# Side-chain edits in a nanobody against a Brevundimonas DUF3617 protein

The starting design was a 117-residue nanobody (VHH), modelled with all three of its CDR loops against a DUF3617 domain-containing protein from Brevundimonas. The structures and binding effects described here, however plausible, are computed predictions and not measurements.

Target: MRTIMIGLAMAVLATQAAAQNQTAGFFAFRGEGERGWEATCTLQRVGGRTLQREMTGPRDAQQVIAARSIIGGRCEFRASTTGPLTLEFDDTRFQCPFTSPPGTCGTVIAAGQSGAFDVRIRN

Starting design: QLQLVESGGGLVQAGGSMRLSCAASGSILIYVVGWHRQAPGKQRELVAAISLEGTVYDDSVKGRFTISRDNTKNTVYLQMNSLKVEDTAVYYCARGSRSDVEDFAYWGQGTQVTVSS

Backbone model:
Amino acid sequence: MRTIMIGLAMAVLATQAAAQNQTAGFFAFRGEGERGWEATCTLQRVGGRTLQREMTGPRDAQQVIAARSIIGGRCEFRASTTGPLTLEFDDTRFQCPFTSPPGTCGTVIAAGQSGAFDVRIRN
Amino acid sequence: QLQLVESGGGLVQAGGSMRLSCAASGSILIYVVGWHRQAPGKQRELVAAISLEGTVYDDSVKGRFTISRDNTKNTVYLQMNSLKVEDTAVYYCARGSRSDVEDFAYWGQGTQVTVSS
Repeated sequence: MRTIMIGLAMAVLATQAAAQNQTAGFFAFRGEGERGWEATCTLQRVGGRTLQREMTGPRDAQQVIAARSIIGGRCEFRASTTGPLTLEFDDTRFQCPFTSPPGTCGTVIAAGQSGAFDVRIRN
Repeated sequence: QLQLVESGGGLVQAGGSMRLSCAASGSILIYVVGWHRQAPGKQRELVAAISLEGTVYDDSVKGRFTISRDNTKNTVYLQMNSLKVEDTAVYYCARGSRSDVEDFAYWGQGTQVTVSS
């Protein structure tokens, strides 16, 4: 995306923002569920590179997709046909893609259900 | 609701060691977890924090305290060595609602650490 430095009042902030022009964050996304669930994220790194990561869970195991310097992307997921999938997302630098109680960012996906979300930097 | 339960506090002689534990009722893997302390008459202060990005320590404990975690037990530890009388405080475990060390939303009830000379 185009980088631009604008305005006098923003000159100091724009200099700091230009040093972090591709605002990026530490991406962390966790799944836990019955055997057979899966999630795949295609993540965009600073500098235009993409990173594809998958997680699938054996029963009772936690799985995490984590990566540094992420500016965006998209994740898709599917619960096992035999049980729900618990998802958690670190919304420190990214918009929470789920409707969640205060102080959390996550959801529970019913057996056999699937979904997707875009990875977007917090404003 | 997430619950955090601290344990391991007590009375210890200066120069001694103690390990605090913080057991969580749910996953803490992707969050920041911090140990804080509050001495009598003082403000609560962050002692150490751990996240997927690593660890941070207050300068007053660096080299003496080590924070660690066991993700399979949803437990965070604070190993305290070379204890000093000024380490006397109530120690609180907290989890952030975000991975940033500045916004802790969930707190335990605390465990007393008393260091005698």

Numbering is sequential along each chain, not by an antibody scheme. Target residues are always labelled as such; all others are the binder's.

In CDR1, Ser27 hydrogen-bonded to target Arg30, and Leu29 lay against target Arg30 and Val64. Ile30 nestled among target Ala28, Val64, Glu88, Phe89 and Asp90, mostly strand residues, while Tyr31 hydrogen-bonded to target Glu88. In CDR2, Leu52 and Glu53 leaned on target Phe26, and Glu53 formed a salt bridge with target Arg68. CDR3 met the target's loops: Arg98 rested on target Thr92, Ser99 hydrogen-bonded to target Asp90 and Thr92, and Arg95 and Tyr106 reached target Gly103. Each variant was made from the running best, initially this design, and compared with it.

1. After Arg98Gly, the binder was predicted to bind far more tightly. The CDR3 arginine had rested on target Thr92, whereas glycine only grazed target Asp90 and Thr92. Ile30 left target Val64, but new hydrogen bonds joined the Ser99 backbone to target Asp90, the framework Asn71 backbone to target Gln62, and Tyr106 to target Thr104. Glycine's small size and backbone freedom may have let the loop settle better. This variant became the running best.

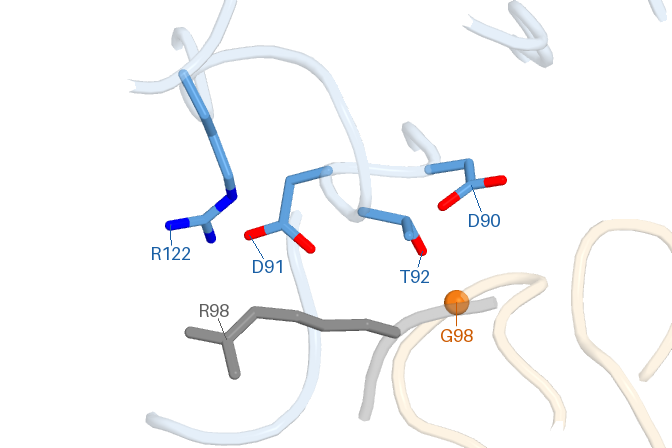
Arg98Gly, with the old side chain in gray, the new residue in orange, and target Asp90, Asp91, Thr92 and Arg122 in blue. Throughout, dashed lines are the polar contacts of just the one model drawn; the description keeps to bonds found in a majority of the models.

2. Following Ser99Gly, predicted affinity decreased. The CDR3 serine had hydrogen-bonded to target Asp90 through its hydroxyl, and to target Asp90 and Thr92 through its backbone. Glycine kept none of these bonds, merely brushing target Phe26 and Arg68, and Ser27 lost its bond to target Arg30. A hydroxyl paired with a carboxylate probably helped anchor the loop. The edit was dropped.

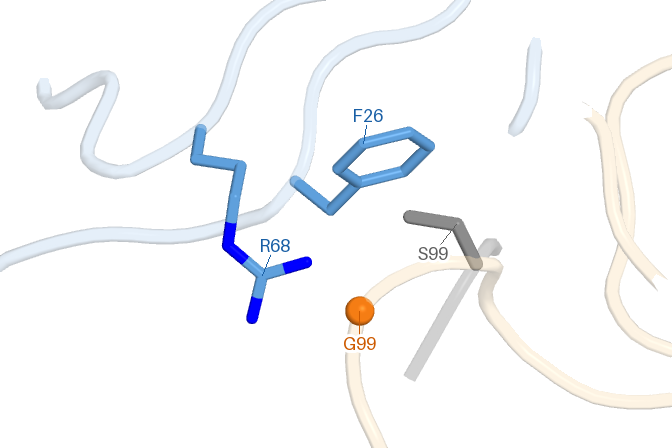
Ser99Gly near target Phe26 and Arg68, with the old binder laid onto the new pose.

3. Glu53Gln + Ser97Arg pushed predicted binding upward. In CDR2, Gln53 stayed against target Phe26 and replaced the salt bridge to target Arg68 with side-chain and backbone hydrogen bonds. In CDR3, position 97 went from touching target Gly103 to skimming target Asp90 and Thr92. Ser99 gained contact with target Phe26, although hydrogen bonds to target Thr92 and Thr104 disappeared. A neutral amide appeared an adequate partner for the target's arginine, but neither edit could be credited alone. Both were carried forward.

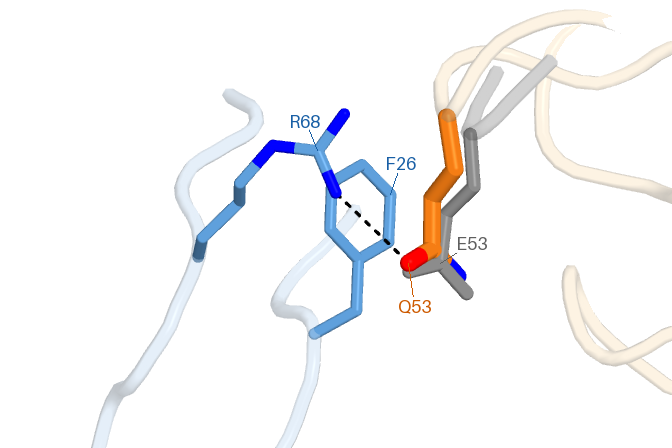
Glu53Gln beside target Phe26 and Arg68.

4. Leu29Gln + Gln53Gly made the modelled binder stick far less tightly. Gln29 stayed against target Arg30 and Val64 and hydrogen-bonded to the former, but lost leucine's contact with target Gln62. Gly53 retained only the backbone bond to target Arg68, with no side chain to cover target Phe26. Poorer packing in either CDR1 or CDR2 could have been responsible. Neither edit was kept.

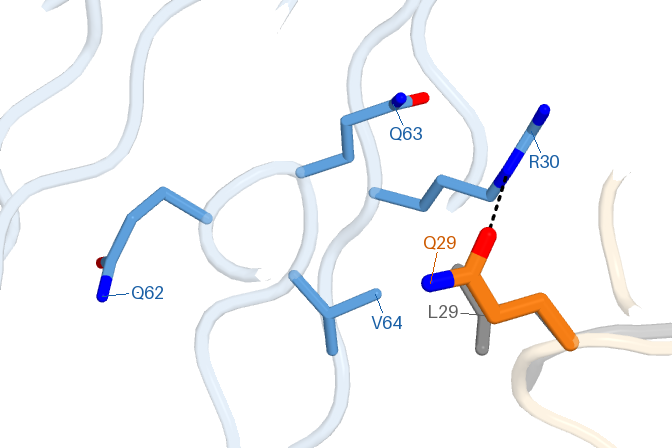
Leu29Gln among target Arg30, Gln62, Gln63 and Val64.

5. The Gly98Ser + Asp100Asn variant was predicted to be looser than the running best. Ser98 gained a hydrogen bond to target Thr92, but neutral Asn100 could not keep the salt bridge that Asp100 had made with target Arg93. Hydrogen bonds from Gln53 to target Arg68 and from Tyr106 to target Gly103 also went. The missing charge or a less pliable CDR3 may have outweighed the new bond, and the pair was set aside.

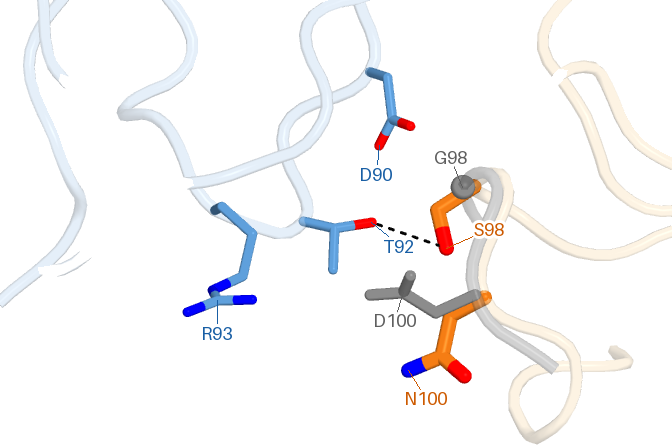
Gly98Ser + Asp100Asn with target Asp90, Thr92 and Arg93.

6. After Tyr106Gln, the binder was expected to bind about as before. The tyrosine, at the end of CDR3, had hydrogen-bonded to the backbone of target Gly103, while glutamine found no lasting partner. That bond therefore seemed to contribute little, perhaps because water could replace it. The running best kept Tyr106.

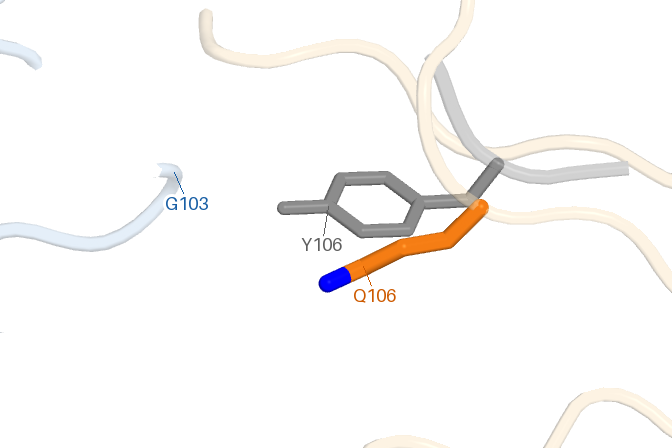
Tyr106Gln near target Gly103.

7. Computed affinity fell steeply following Tyr31Thr + Ser99Leu. Neither new residue held a stable contact, so Tyr31's bond to target Glu88 vanished along with Ser99's contacts with target Phe26 and Asp90. Arg97 gained bonds to target Asp91 and Thr92 but approached the positive target Arg122, while Gln53 and Tyr106 lost their hydrogen bonds. Threonine was probably too short to reach, and leucine ill suited to a small polar site, though their shares were unknown. Both were discarded.

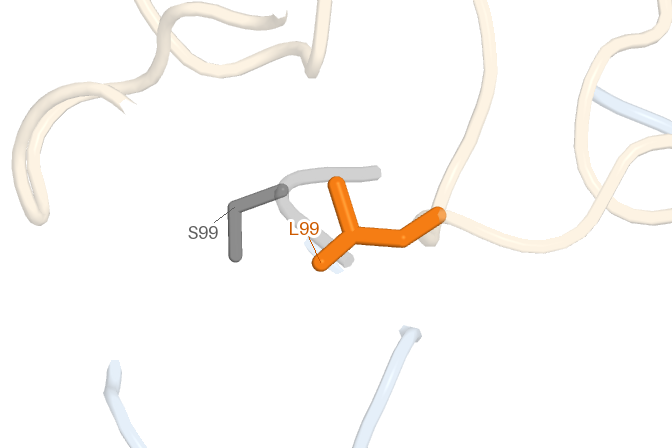
Ser99Leu, with the old binder laid onto the new pose and no target residue close enough to draw.

8. Glu102Arg left predicted binding essentially where it was. The CDR3 glutamate had no persistent contact in this design, and arginine placed a positive charge near target Arg93. Like charges repel, but a flexible side chain may have eased the cost, and no existing bond was sacrificed. Glu102 stayed.

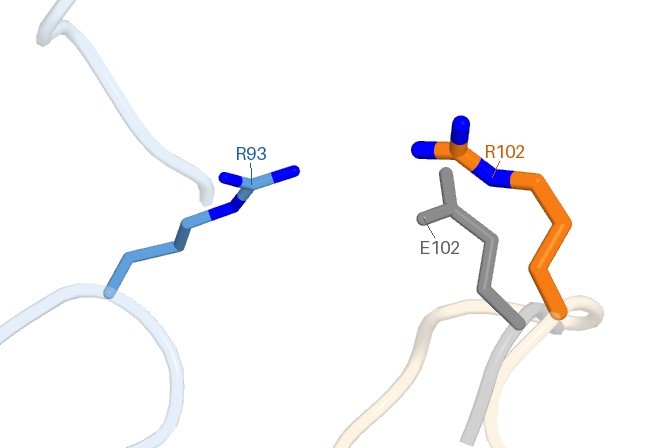
Glu102Arg near target Arg93.

9. Ile30Leu + Gly98Pro weakened the binder's predicted grip. Leu30 touched the same target residues as isoleucine had, and Pro98 settled against target Asp90. Elsewhere, Asn74 bonded to target Gln62 and Arg97 to target Asp91, but Gln53 lost its bonds to target Arg68 and Ser99 left target Phe26. Altered branching in CDR1 or proline's rigidity in CDR3 may have disturbed the wider fit. The running best was unchanged.

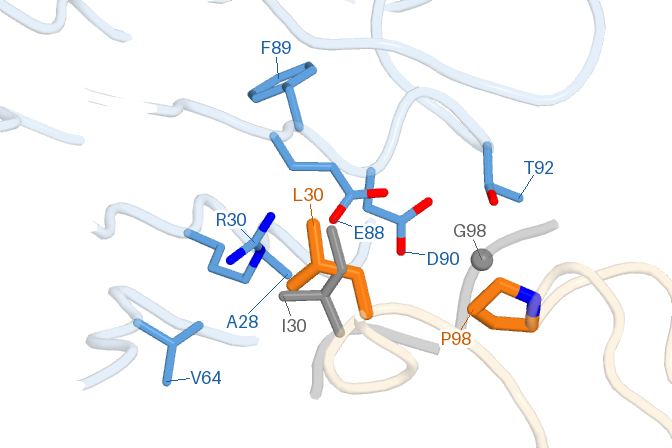
Ile30Leu + Gly98Pro with target Ala28, Arg30, Val64, Glu88, Phe89, Asp90 and Thr92.

10. The Arg95Glu + Arg97Gly variant was computed to be far looser than the running best. Beforehand, Arg95 had no enduring target contact and Arg97 only skimmed target Asp90 and Thr92. The variant could not be placed reliably on the target, so contacts did not explain the result. An effect on CDR3 shape or overall charge was possible. Neither edit was retained.

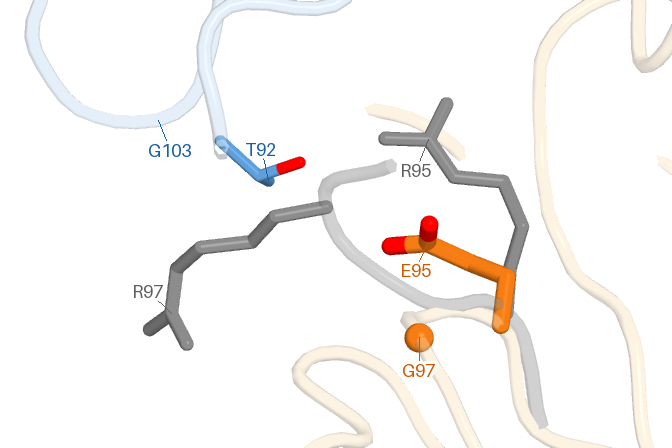
Arg95Glu + Arg97Gly near target Thr92 and Gly103, with the variant laid onto the earlier design's pose.

11. After Arg97Ser + Asp100Tyr, the binder was predicted to bind more tightly. Position 97, back to its original serine, remained marginal to the interface. Tyr100 gave up aspartate's salt bridge but lay against target Phe26, Thr92 and Arg93 and hydrogen-bonded to the backbone of target Phe26. Glu102 took over the salt bridge with target Arg93, while Gln53 lost a bond to target Arg68. Adding aromatic packing while preserving a charge pair plausibly explained the gain, though the edits were not separated. Both entered the running best.

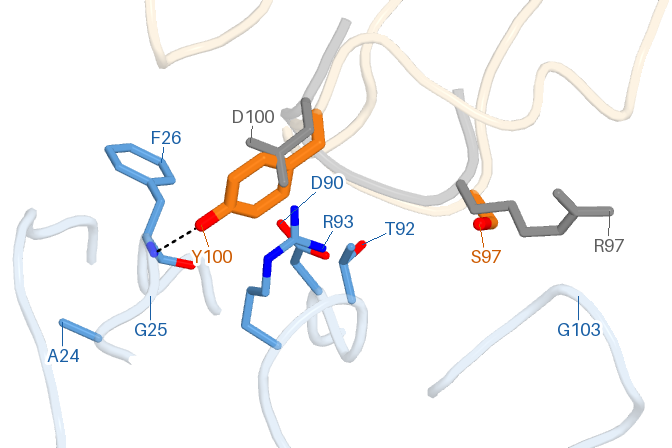
Arg97Ser + Asp100Tyr among target residues including Phe26, Asp90, Thr92, Arg93 and Gly103.

12. Following Tyr100Gln + Tyr106Leu, modelled affinity decreased. Gln100 touched only target Arg93, giving up target Phe26 and Thr92, and Leu106 had no hydroxyl to offer the backbone of target Gly103. Since losing that bond had mattered little in variant 6, position 100 was the likelier cause. Both tyrosines stayed.

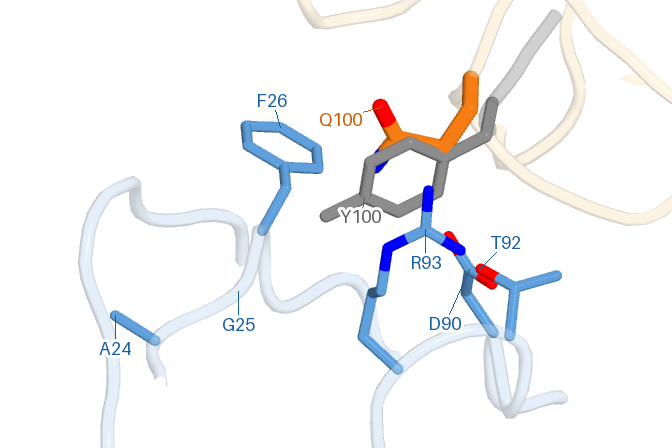
Tyr100Gln with target Ala24, Gly25, Phe26, Asp90, Thr92 and Arg93.

13. Ser27Thr + Tyr100His pushed predicted binding sharply downward. Ser27 had hydrogen-bonded to target Arg30 and Gln62, and Tyr100 had spanned target Phe26, Thr92 and Arg93. Neither replacement maintained a contact, and the binder shifted on the target. Threonine's extra methyl group or histidine's shorter reach may have spoiled the fit, conservative as both edits looked. They were dropped.

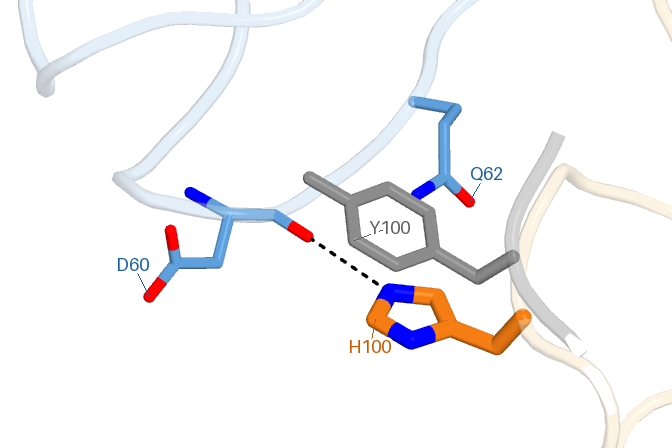
Tyr100His with target Asp60 and Gln62, the old binder laid onto the new pose.

14. Leu29Glu made the binder hold less tightly in the prediction. Glutamate formed a salt bridge with target Arg30 and still touched target Val64, but lost leucine's packing against target Arg30 and Gln62. Ser27 and Asn71 also lost their hydrogen bonds to target Gln62. This CDR1 site seemed to prefer a nonpolar side chain, perhaps because a salt bridge could not repay the cost of stripping water from a charge. Leu29 was retained.

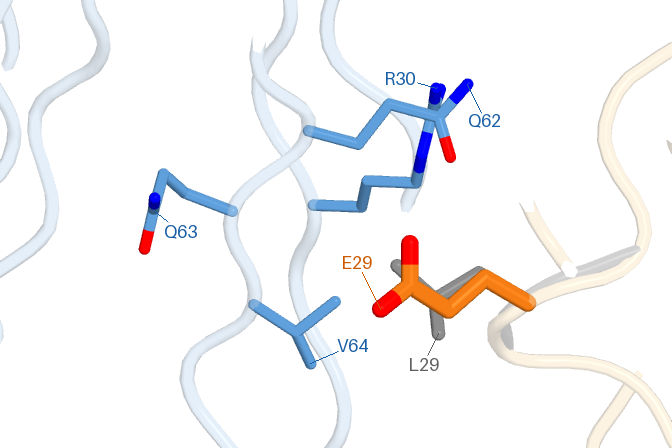
Leu29Glu among target Arg30, Gln62, Gln63 and Val64.

15. With Tyr100Gln alone, the binder was predicted to be looser than the running best. Glutamine only grazed target Arg93, replacing neither the ring's packing nor its bond to the backbone of target Phe26. Renewed contact between Gln53 and target Arg68 did not compensate. This isolated position 100 and supported the inference that tyrosine's broad ring and hydroxyl suited the site. The edit was not kept.

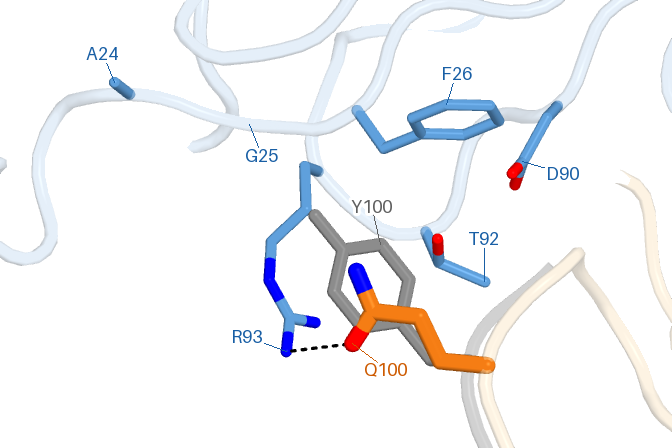
Tyr100Gln beside target residues including Phe26, Thr92 and Arg93.

16. After Ile30Leu + Glu102Leu, the binder was expected to bind far more loosely. Leu30 traded contact with target Asp90 for target Arg30, and uncharged Leu102 lost the salt bridge to target Arg93. Tyr100 also lost its bond to target Phe26, although Gln53 regained one to target Arg68. Glu102 may have helped steady CDR3, but the changed shape at position 30 could also have contributed. Both edits were discarded.

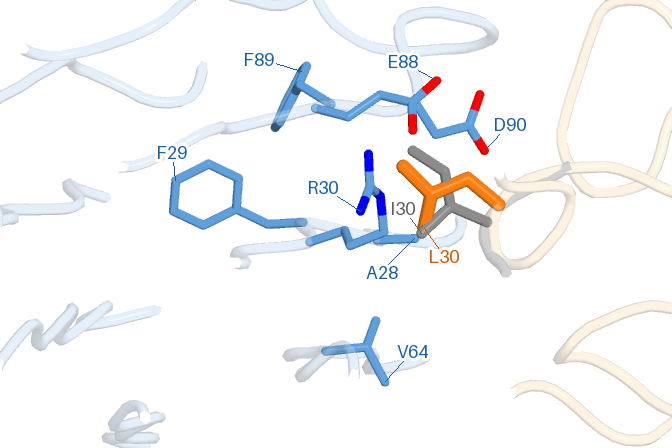
Ile30Leu among target Ala28, Phe29, Arg30, Val64, Glu88, Phe89 and Asp90.

17. Predicted affinity dropped greatly following Gln53Glu + Glu102Arg. Glu53 stayed against target Phe26 and recovered its salt bridge with target Arg68. However, Arg102 turned attraction to target Arg93 into repulsion, and Tyr100 no longer lay against target Phe26. Unlike in variant 8, Glu102 now had a salt bridge to lose, which may explain the difference, though a cost from Glu53 could not be excluded. The running best stood.

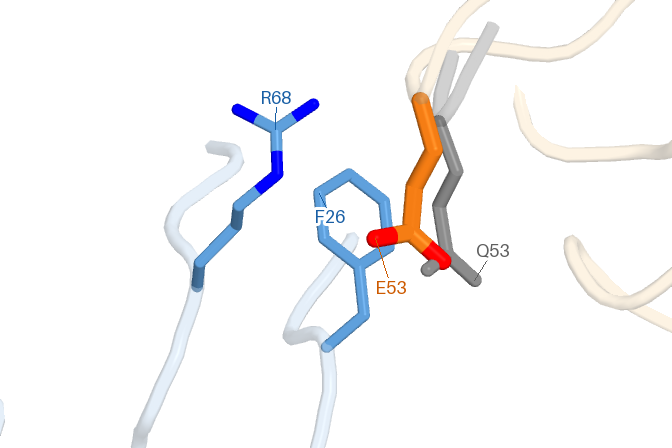
Gln53Glu beside target Phe26 and Arg68.

18. Ser99Lys drove computed binding far downward. Serine had fitted against target Phe26 while hydrogen-bonding to target Asp90. With lysine, no dependable arrangement of the complex emerged, so its contacts could not be read. Although its charge complemented the target's aspartate, lysine was probably too long for the site. Ser99 stayed.

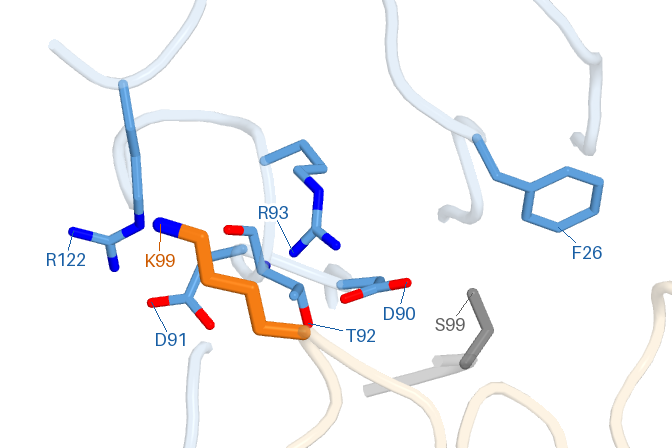
Ser99Lys near target residues including Phe26, Asp90 and Thr92, with the variant laid onto the earlier design's pose.

The best design overall was variant 11, predicted to bind far more tightly than the start, with a confidently modelled interface. It carried Glu53Gln + Arg98Gly + Asp100Tyr, position 97 having returned to serine.

Final design: QLQLVESGGGLVQAGGSMRLSCAASGSILIYVVGWHRQAPGKQRELVAAISLQGTVYDDSVKGRFTISRDNTKNTVYLQMNSLKVEDTAVYYCARGSGSYVEDFAYWGQGTQVTVSS

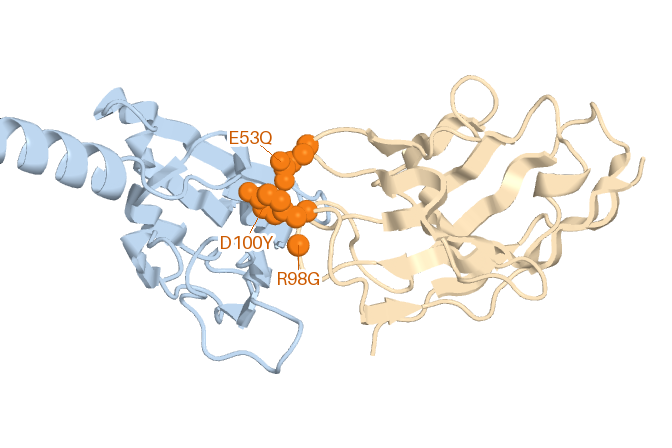
The whole final complex, with the target in pale blue, the binder in pale orange and the side chains that differ from the start as orange spheres.

Against this target, the predictions favored a CDR3 with small residues followed by an aromatic one: flexible glycine at 98, serine at 99 to hydrogen-bond with target Asp90, and tyrosine at 100 to span target Phe26, Thr92 and Arg93. With that tyrosine present, they appeared to favor an acid at 102 opposite target Arg93. Position 106 was more forgiving and accepted glutamine.

In CDR1, they favored nonpolar leucine at 29 against target Arg30 and Val64. Evidence from paired edits also pointed, less firmly, to a small hydroxyl at 27, isoleucine at 30, a tyrosine at 31 long enough to reach target Glu88, and, in CDR2, glutamine at 53 against target Phe26.

The predictions argued against removing or enlarging the side chain at 99, giving up the tyrosine at 100, and trading packing at 29 for a charge pair. They also disfavored variants that broke the salt bridge at 102, or that combined an acid at 95 with glycine at 97. A new hydrogen bond or salt bridge was no guarantee of tighter predicted binding when the surrounding fit suffered.